# Fitting a nanobody to a RelE/ParE family toxin

A surface that mixes greasy side chains, charges and a β-strand poses a problem of compromise: a binder must cover the nonpolar groups without burying polar ones that have no partner. This site, on a type II toxin-antitoxin system RelE/ParE family toxin from the Terrabacteria group, has all three. Every structure and binding effect here is computed, and none is measured.

Target sequence: MSDNLYHWQFDETAEKKFAKLDQFAQRRIVRWLDERIEGSNNPRAWGRALEGKLGTLWRYRIGNYRVIADIQDGKFTVLVVKTSVRGEVYKRQ

Starting nanobody (VHH): QLQLVESGGGLVQAGGSMRLSCAASRNIISYRLGWHRQAPGKQRELVAKIIYGVPDYADSVKGRFTISRDNTKNTVYLQMNSLKVEDTAVYYCAAMDARTREWYWGQGTQVTVSS

Modelled complex:
Amino acid sequence: MSDNLYHWQFDETAEKKFAKLDQFAQRRIVRWLDERIEGSNNPRAWGRALEGKLGTLWRYRIGNYRVIADIQDGKFTVLVVKTSVRGEVYKRQ
Amino acid sequence: QLQLVESGGGLVQAGGSMRLSCAASRNIISYRLGWHRQAPGKQRELVAKIIYGVPDYADSVKGRFTISRDNTKNTVYLQMNSLKVEDTAVYYCAAMDARTREWYWGQGTQVTVSS
Repeated sequence: MSDNLYHWQFDETAEKKFAKLDQFAQRRIVRWLDERIEGSNNPRAWGRALEGKLGTLWRYRIGNYRVIADIQDGKFTVLVVKTSVRGEVYKRQ
Repeated sequence: QLQLVESGGGLVQAGGSMRLSCAASRNIISYRLGWHRQAPGKQRELVAKIIYGVPDYADSVKGRFTISRDNTKNTVYLQMNSLKVEDTAVYYCAAMDARTREWYWGQGTQVTVSS
């Protein structure tokens, strides 16, 4: 590795779940990660550390989507381990 | 280590269609894949990329070009419709190993769009 820049990828489980999201969600998540994380020297400039038993993981907020990552500094890799959608529907409000 | 071989280029009239193929020597599932092009006297530019099945396009080709991949054939495609003279270029298949950030390039295939 000749650069000290981070790149992102899905782990196998997260990739399978990502494939089941609708295409709008998929585009939104990949575009955000590719614009903000890929080639970055500070993947922690966005998001926040998770608390509790998951406190070594990092969370990014991408609109209504949440991306959970294992930031592996020794490999300059942001490994996405989970994606989720905040699935609330508000009637009329 | 990864080898890429483009095919499908040639001469086509403006308004026509053409499909480029890029055969990879290895499984491509973990690679970030794309097509770039270089017109005479210009810098090589990204045309389309596909990351985890999600395509993205340069503004100049959006709506006219479609990138796709077939992981079972280790092949990536570029469908080019409504071709314009300004699409004339050498088209290169590119892959980047997301883990090592190494880039691999094909030798290119010429696309010539005549008016």

Numbering is sequential along each chain and follows no antibody scheme. The target offers a strand (H7 to F10), helical residues from E12 to D34, and E38 in a loop. The nanobody meets them with its loops CDR1, CDR2 and CDR3. Each trial mutates the best nanobody so far, called the reference, and mutations carry forward only when they produce a new reference.

## 1. R99→F + R101→S

In CDR3, R99 grazes target Q9, while R101 rests on target H7 and forms a salt bridge with E38. The variant scores far below the reference and has no reliable pose. Losing the bridge may contribute, but two positive charges go at once and their effects cannot be separated.

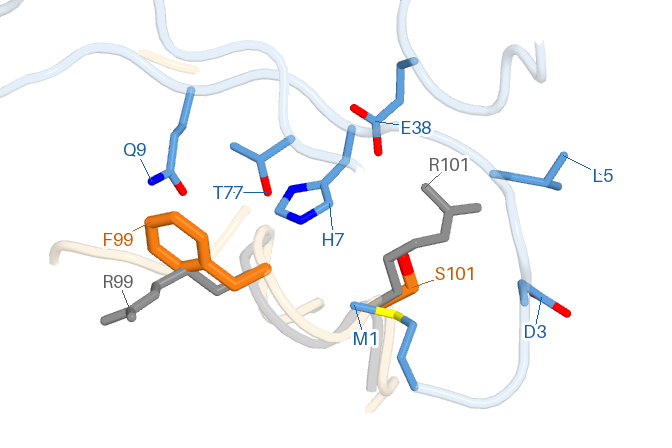
R99→F + R101→S laid onto the reference pose, with old side chains gray, new ones orange and target residues, including H7, Q9 and E38, blue. Dashes in these pictures mark polar contacts in a single prediction; a bond that most other predictions lack is treated as absent in the text.

## 2. I51→L

I51 in CDR2 lies against target W8 and V30. Predicted affinity is lower with leucine, and the binding geometry is uncertain. The two residues are similarly hydrophobic, so the position of the branch probably matters in this version of the loop.

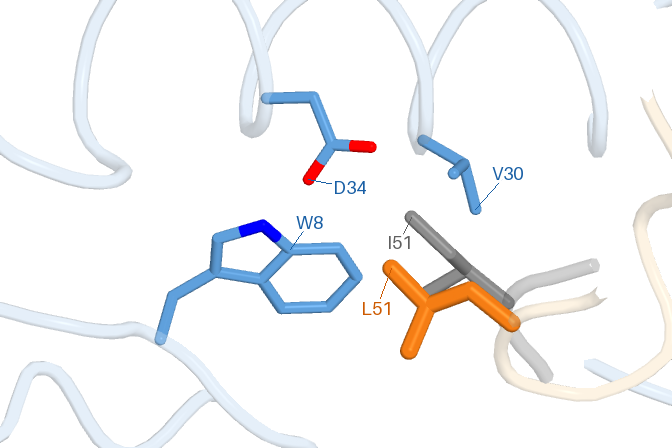
I51→L beside target W8, V30 and D34.

## 3. I29→T + Y52→F + R99→T

I29 in CDR1 brushes target E15, and R99 brushes target Q9. Y52 in CDR2 contacts target W8, F10 and E15 and hydrogen-bonds to the F10 backbone. The combination is predicted to diminish binding greatly. No dependable pose emerges. Phenylalanine lacks tyrosine's hydrogen-bonding hydroxyl, but any of the mutations could be responsible.

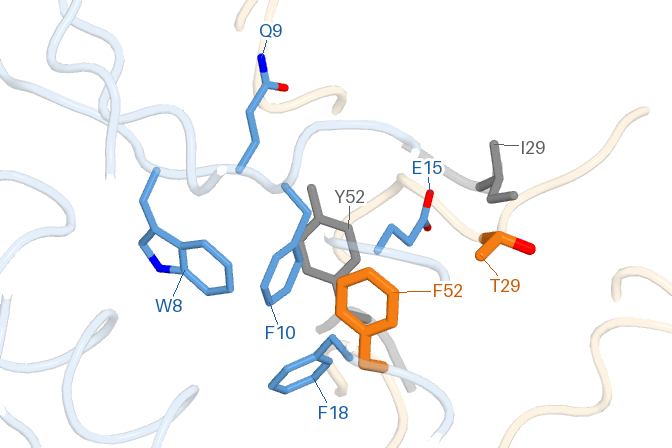
Y52→F and I29→T near target W8, F10 and E15.

## 4. R99→I

Only R99 changes, at its slight contact with target Q9. The design scores far below the reference and cannot be placed with confidence. So light a contact does not explain this, although arginine's charge or its influence on loop shape might.

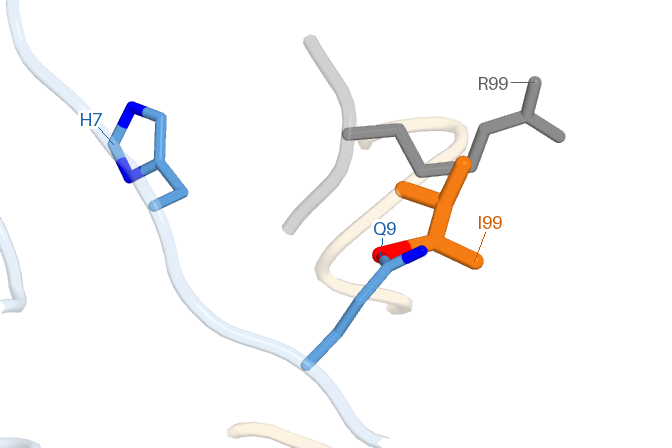
R99→I beside target H7 and Q9.

## 5. R32→S + I51→T

R32 in CDR1 forms salt bridges with target D34 and E38 and hydrogen-bonds to the W8 backbone. I51 covers target W8 and V30. Predicted affinity is much lower, with no trustworthy pose. Short, neutral serine cannot replace those bridges, which is a plausible cause, though it is not tested alone.

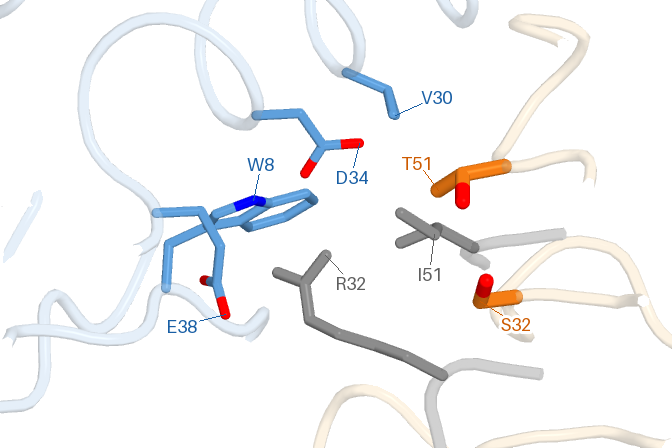
R32→S + I51→T with target W8, V30, D34 and E38.

## 6. V54→I + A98→I + R101→N

V54 in CDR2 nestles among target F18, Q26, R27 and V30. In CDR3, A98 skims the target strand, and R101 engages target H7 and E38. This variant scores below the reference, and its placement is unresolved. Either the added bulk or the missing charge could account for that.

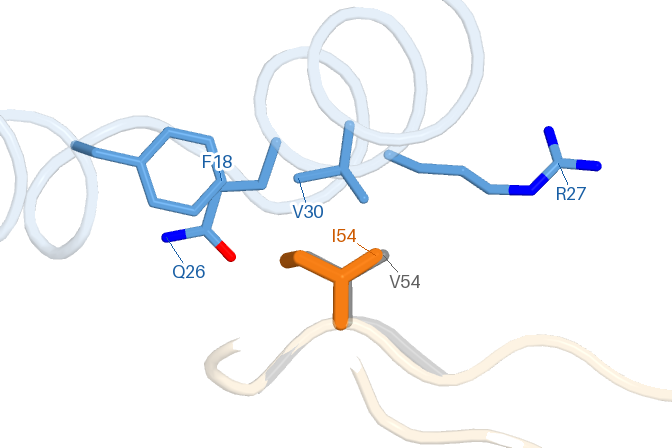
V54→I laid onto the reference pose among target F18, Q26, R27 and V30.

## 7. Y52→N + V54→I + R99→H

Y52 lies along the target strand, V54 sits on the target's helical face, and R99 just reaches target Q9. Together the mutations are predicted to diminish binding sharply. Without a reliable pose, the lost aromatic ring at 52 and the lost arginine are both suspects.

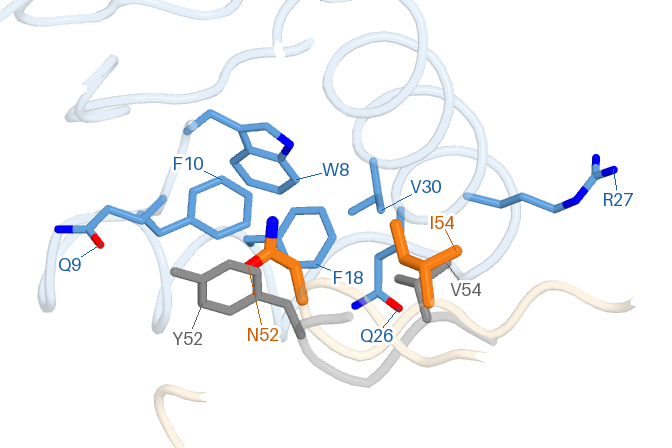
Y52→N and V54→I laid onto the reference pose near target W8, F10, F18 and V30.

## 8. R99→V

Valine replaces the arginine that grazes target Q9. Predicted affinity is lower, and no clear pose results. Like isoleucine, valine is branched and uncharged, which suggests that this position prefers a long, flexible cation.

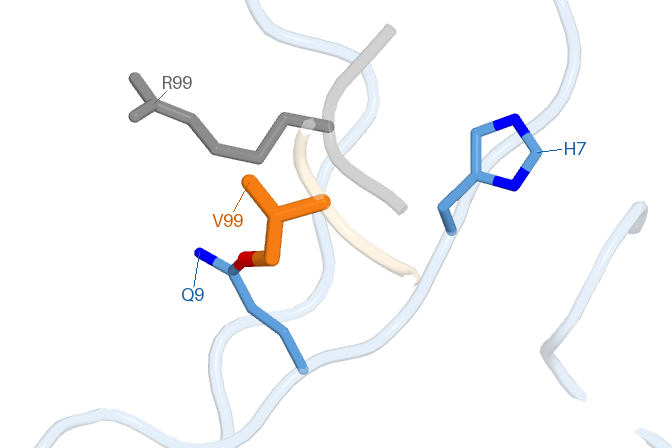
R99→V beside target H7 and Q9.

## 9. I29→T

I29 makes only glancing contact with target E15. The variant scores above the reference and replaces it, so T29 carries forward. Threonine touches E15 just as lightly, and binder R101 loses its bridge to target E38, so the contacts do not explain the gain. A small polar residue may simply suit the rim of the interface. This mutation was also in trial 3, showing how a combination can hide a useful change.

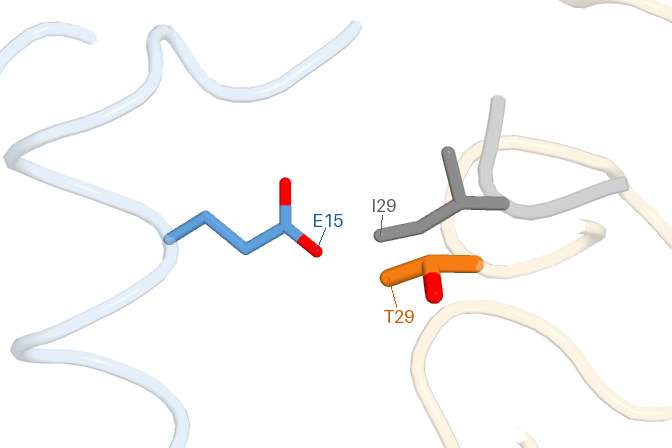
I29→T beside target E15.

## 10. R99→I

With T29 in place, R99 still only brushes target Q9. Isoleucine is predicted to diminish binding greatly and leaves the pose uncertain. The preference for arginine evidently survives the change in CDR1.

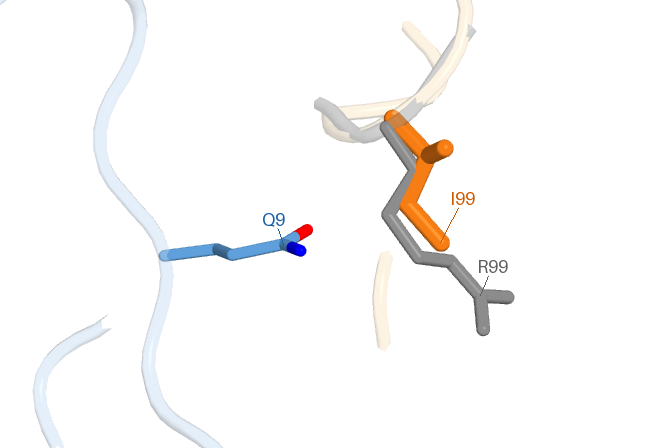
R99→I laid onto the reference pose beside target Q9.

## 11. R32→N + V54→H + R101→E

R32 pairs with target D34 and E38, V54 contacts target F18, Q26, R27 and V30, and R101 hydrogen-bonds to target H7. Predicted affinity is far lower, and the complex cannot be modelled confidently. Removing two cations and adding an acid near the target's carboxylates is probably costly, and histidine may also fit poorly.

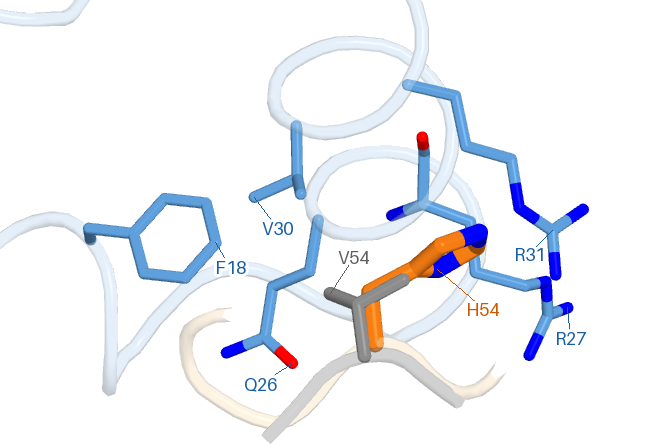
V54→H laid onto the reference pose among target F18, Q26, R27 and V30.

## 12. P55→T

P55 in CDR2 lightly touches target R31. Threonine scores below the reference, despite a new hydrogen bond from its backbone to target R27. The contacts do not explain the decline, and an extra bond clearly guarantees nothing.

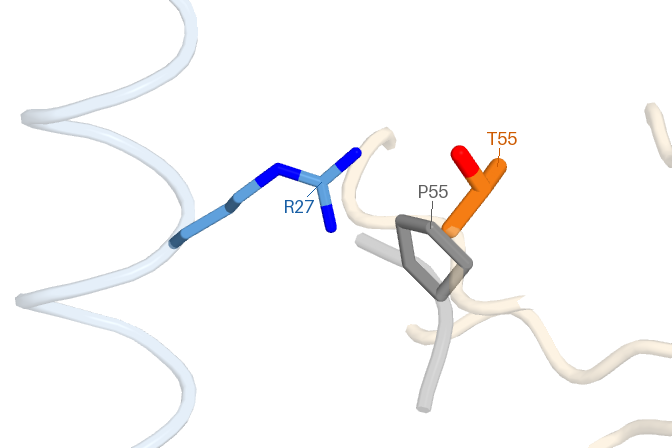
P55→T beside target R27.

## 13. I51→L + R99→I

In this reference, I51 rests on target V30 and R99 grazes target Q9. The pair is predicted to diminish binding severely, with no dependable pose. Each mutation was unfavorable alone, and neither appears to rescue the other.

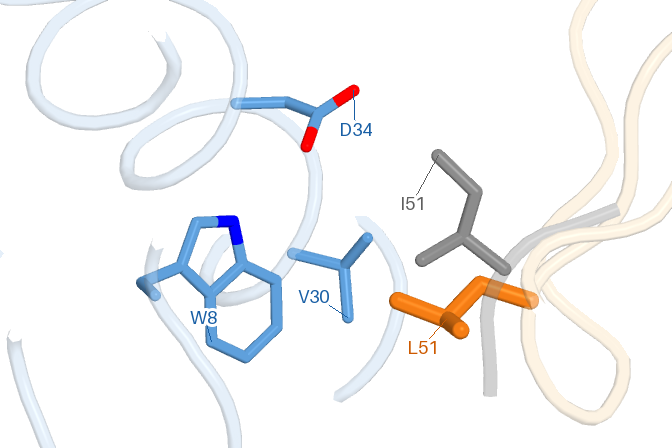
I51→L laid onto the reference pose near target W8, V30 and D34.

## 14. I51→Y + R99→I

The same contacts are involved: I51 with target V30 and, faintly, R99 with target Q9. The design scores far below the reference, and its placement is unclear. Because R99→I alone causes a large drop, this says little about tyrosine at 51.

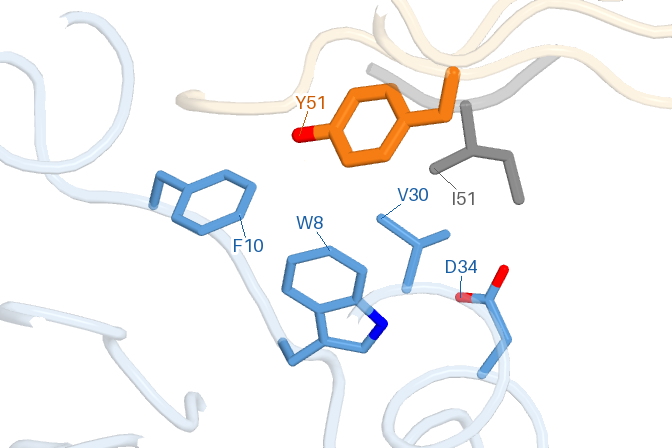
I51→Y near target W8, F10, V30 and D34.

## 15. I51→T + Y52→W + P55→E

I51 contacts target V30, and P55 skims target R31. Y52 lies against target W8, F10, E15 and F18 and bonds to the F10 backbone. Predicted affinity is higher, and all three mutations enter the reference.

T51 keeps the contact with target V30, and E55 still only skims target R31. W52 gives up target W8 and the backbone bond but reaches A19 and V30. The binder's G53 backbone bonds to target R27, V54 trades target Q26 for R31, and R101 regains its bridge to target E38, while K49 loses its bridge to target D34. The larger ring may cover the helical face better, but no mutation can be credited alone.

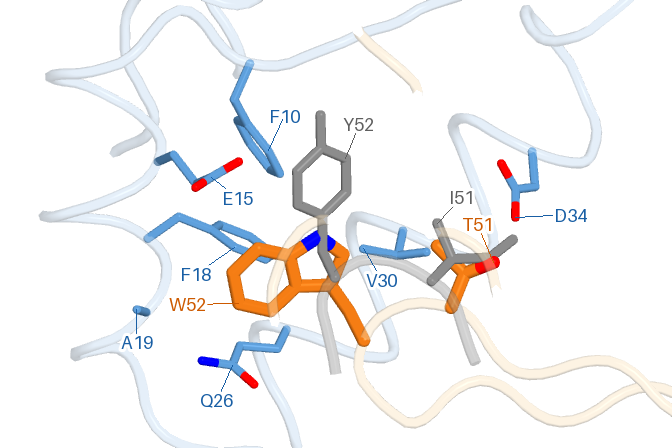
Y52→W and I51→T with target F10, E15, F18, A19 and V30.

## 16. W52→Y + R101→N

W52 spans target F10, E15, F18, A19 and V30, while R101 bonds to target H7 and E38. The variant scores below the reference.

The pose shifts. Y52 returns to the target F10 backbone, binder R32 bonds to the target W8 backbone, and binder K49 again pairs with target D34, but the bond from G53 to target R27 disappears. N101 touches target H7 with neither hydrogen bond nor salt bridge, a loss that may outweigh the recovered contacts.

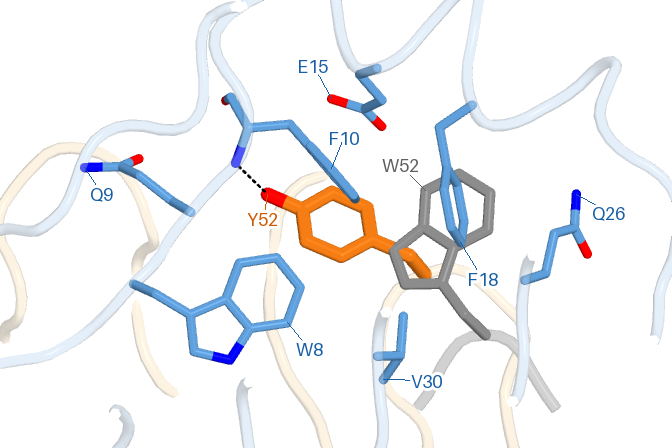
W52→Y near target W8, F10, E15 and F18.

## 17. T51→L + W52→Y

T51 touches target V30, and W52 covers target F10, E15, F18, A19 and V30. This pair is predicted to boost binding, and the variant becomes the reference.

L51 reaches target W8 as well as V30. Y52 now hydrogen-bonds to target E15 and lies against F18, A19, Q26 and V30, while binder A98 forms a backbone-to-backbone bond with target F10. Binder S30 also meets target E15. In exchange, R32 loses its bridge to target E38, R99 no longer presses on target Q9, and binder D56 approaches the like-charged target D34. Leucine was unfavorable in trial 2, so its value seems to depend on the surrounding residues.

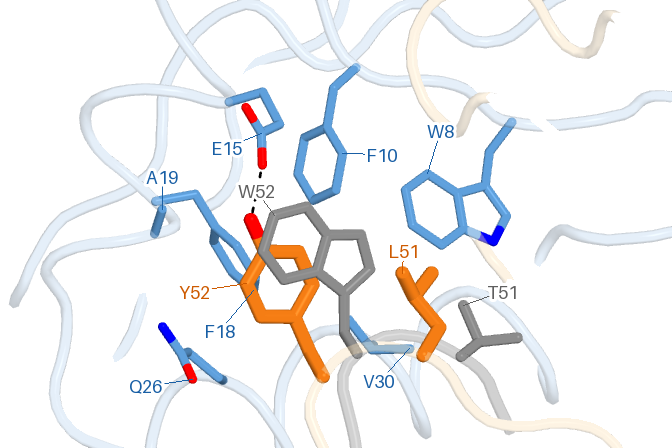
T51→L + W52→Y with target W8, E15, F18, A19, Q26 and V30.

## 18. T100→M

T100 in CDR3 has marginal contact with target Q9. With methionine, predicted affinity is much lower. M100 is equally peripheral, but binder A98 stops packing against target F10, and binder D56 moves away from target D34. Threonine may help hold CDR3 against the strand, which could matter more than relieving that repulsion.

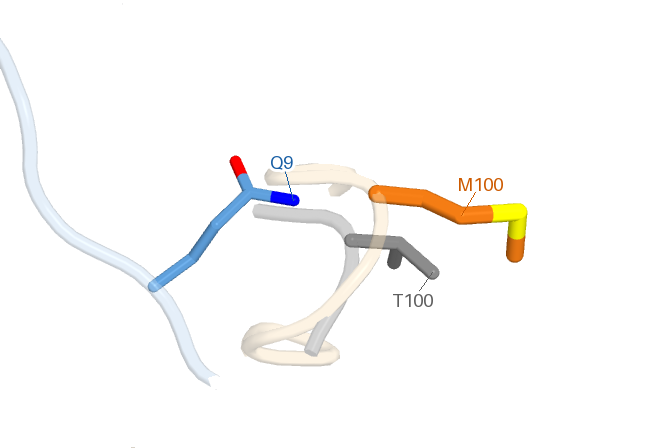
T100→M beside target Q9.

## 19. Y52→H + G53→N + E55→A

Y52 bonds to target E15 and covers F18, A19, Q26 and V30. Its CDR2 neighbors G53 and E55 graze target R27 and R31, respectively. The variant scores far below the reference.

H52 retains only target E15 and F18. N53 contacts target Q23 and hydrogen-bonds to Q26, the A55 backbone bonds to target R31, and binder S30 bonds to target E15, while V54 loses target R31. The new polar contacts may not repay the lost packing, and replacing glycine could also strain the loop.

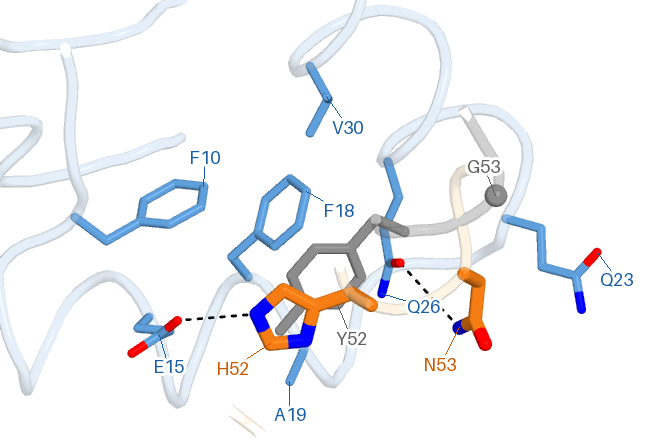
Y52→H and G53→N with target E15, F18, Q23 and Q26.

## The resulting design

The best design comes from trial 17. It carries I29→T + I51→L + P55→E, scores far above the starting nanobody and has a confidently predicted interface.

Final sequence: QLQLVESGGGLVQAGGSMRLSCAASRNITSYRLGWHRQAPGKQRELVAKILYGVEDYADSVKGRFTISRDNTKNTVYLQMNSLKVEDTAVYYCAAMDARTREWYWGQGTQVTVSS

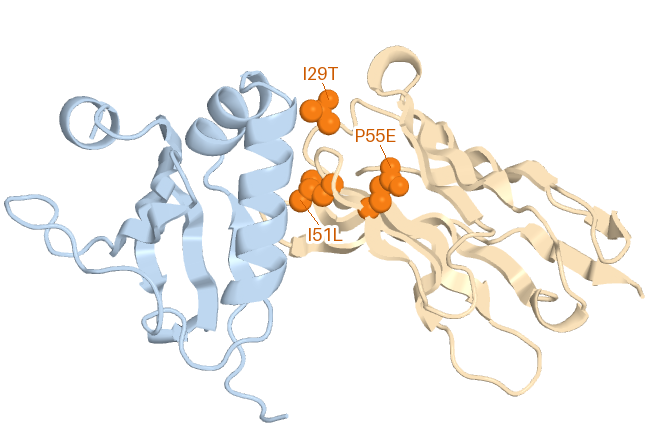
The final complex, with the target pale blue, the binder pale orange and the side chains of I29→T, I51→L and P55→E as orange spheres.

## What this target wants

The predictions favor a hydrophobic center in CDR2. L51 covers target W8 and V30, V54 meets target R27, V30 and R31, and a large aromatic residue at 52, tyrosine or tryptophan, lies against target E15 and F18. These positions appear coupled and are best judged together. E55 belongs to the favored combination but is never tested alone, whereas small, polar T29 helps by itself.

Around that center, the favored designs keep long cations facing the target's acids. R32 pairs with target D34, and R101 engages target H7 and E38. R99, which at first looks dispensable, ends up against target E12 and E15. Small A98 bonds through its backbone to target F10, with T100 possibly supporting the loop.

The predictions argue against branched hydrophobic residues at 99, methionine at 100 and threonine at 55. Less directly, since the evidence comes from combined mutations, they also discourage shrinking residue 52 or giving up R32 or R101.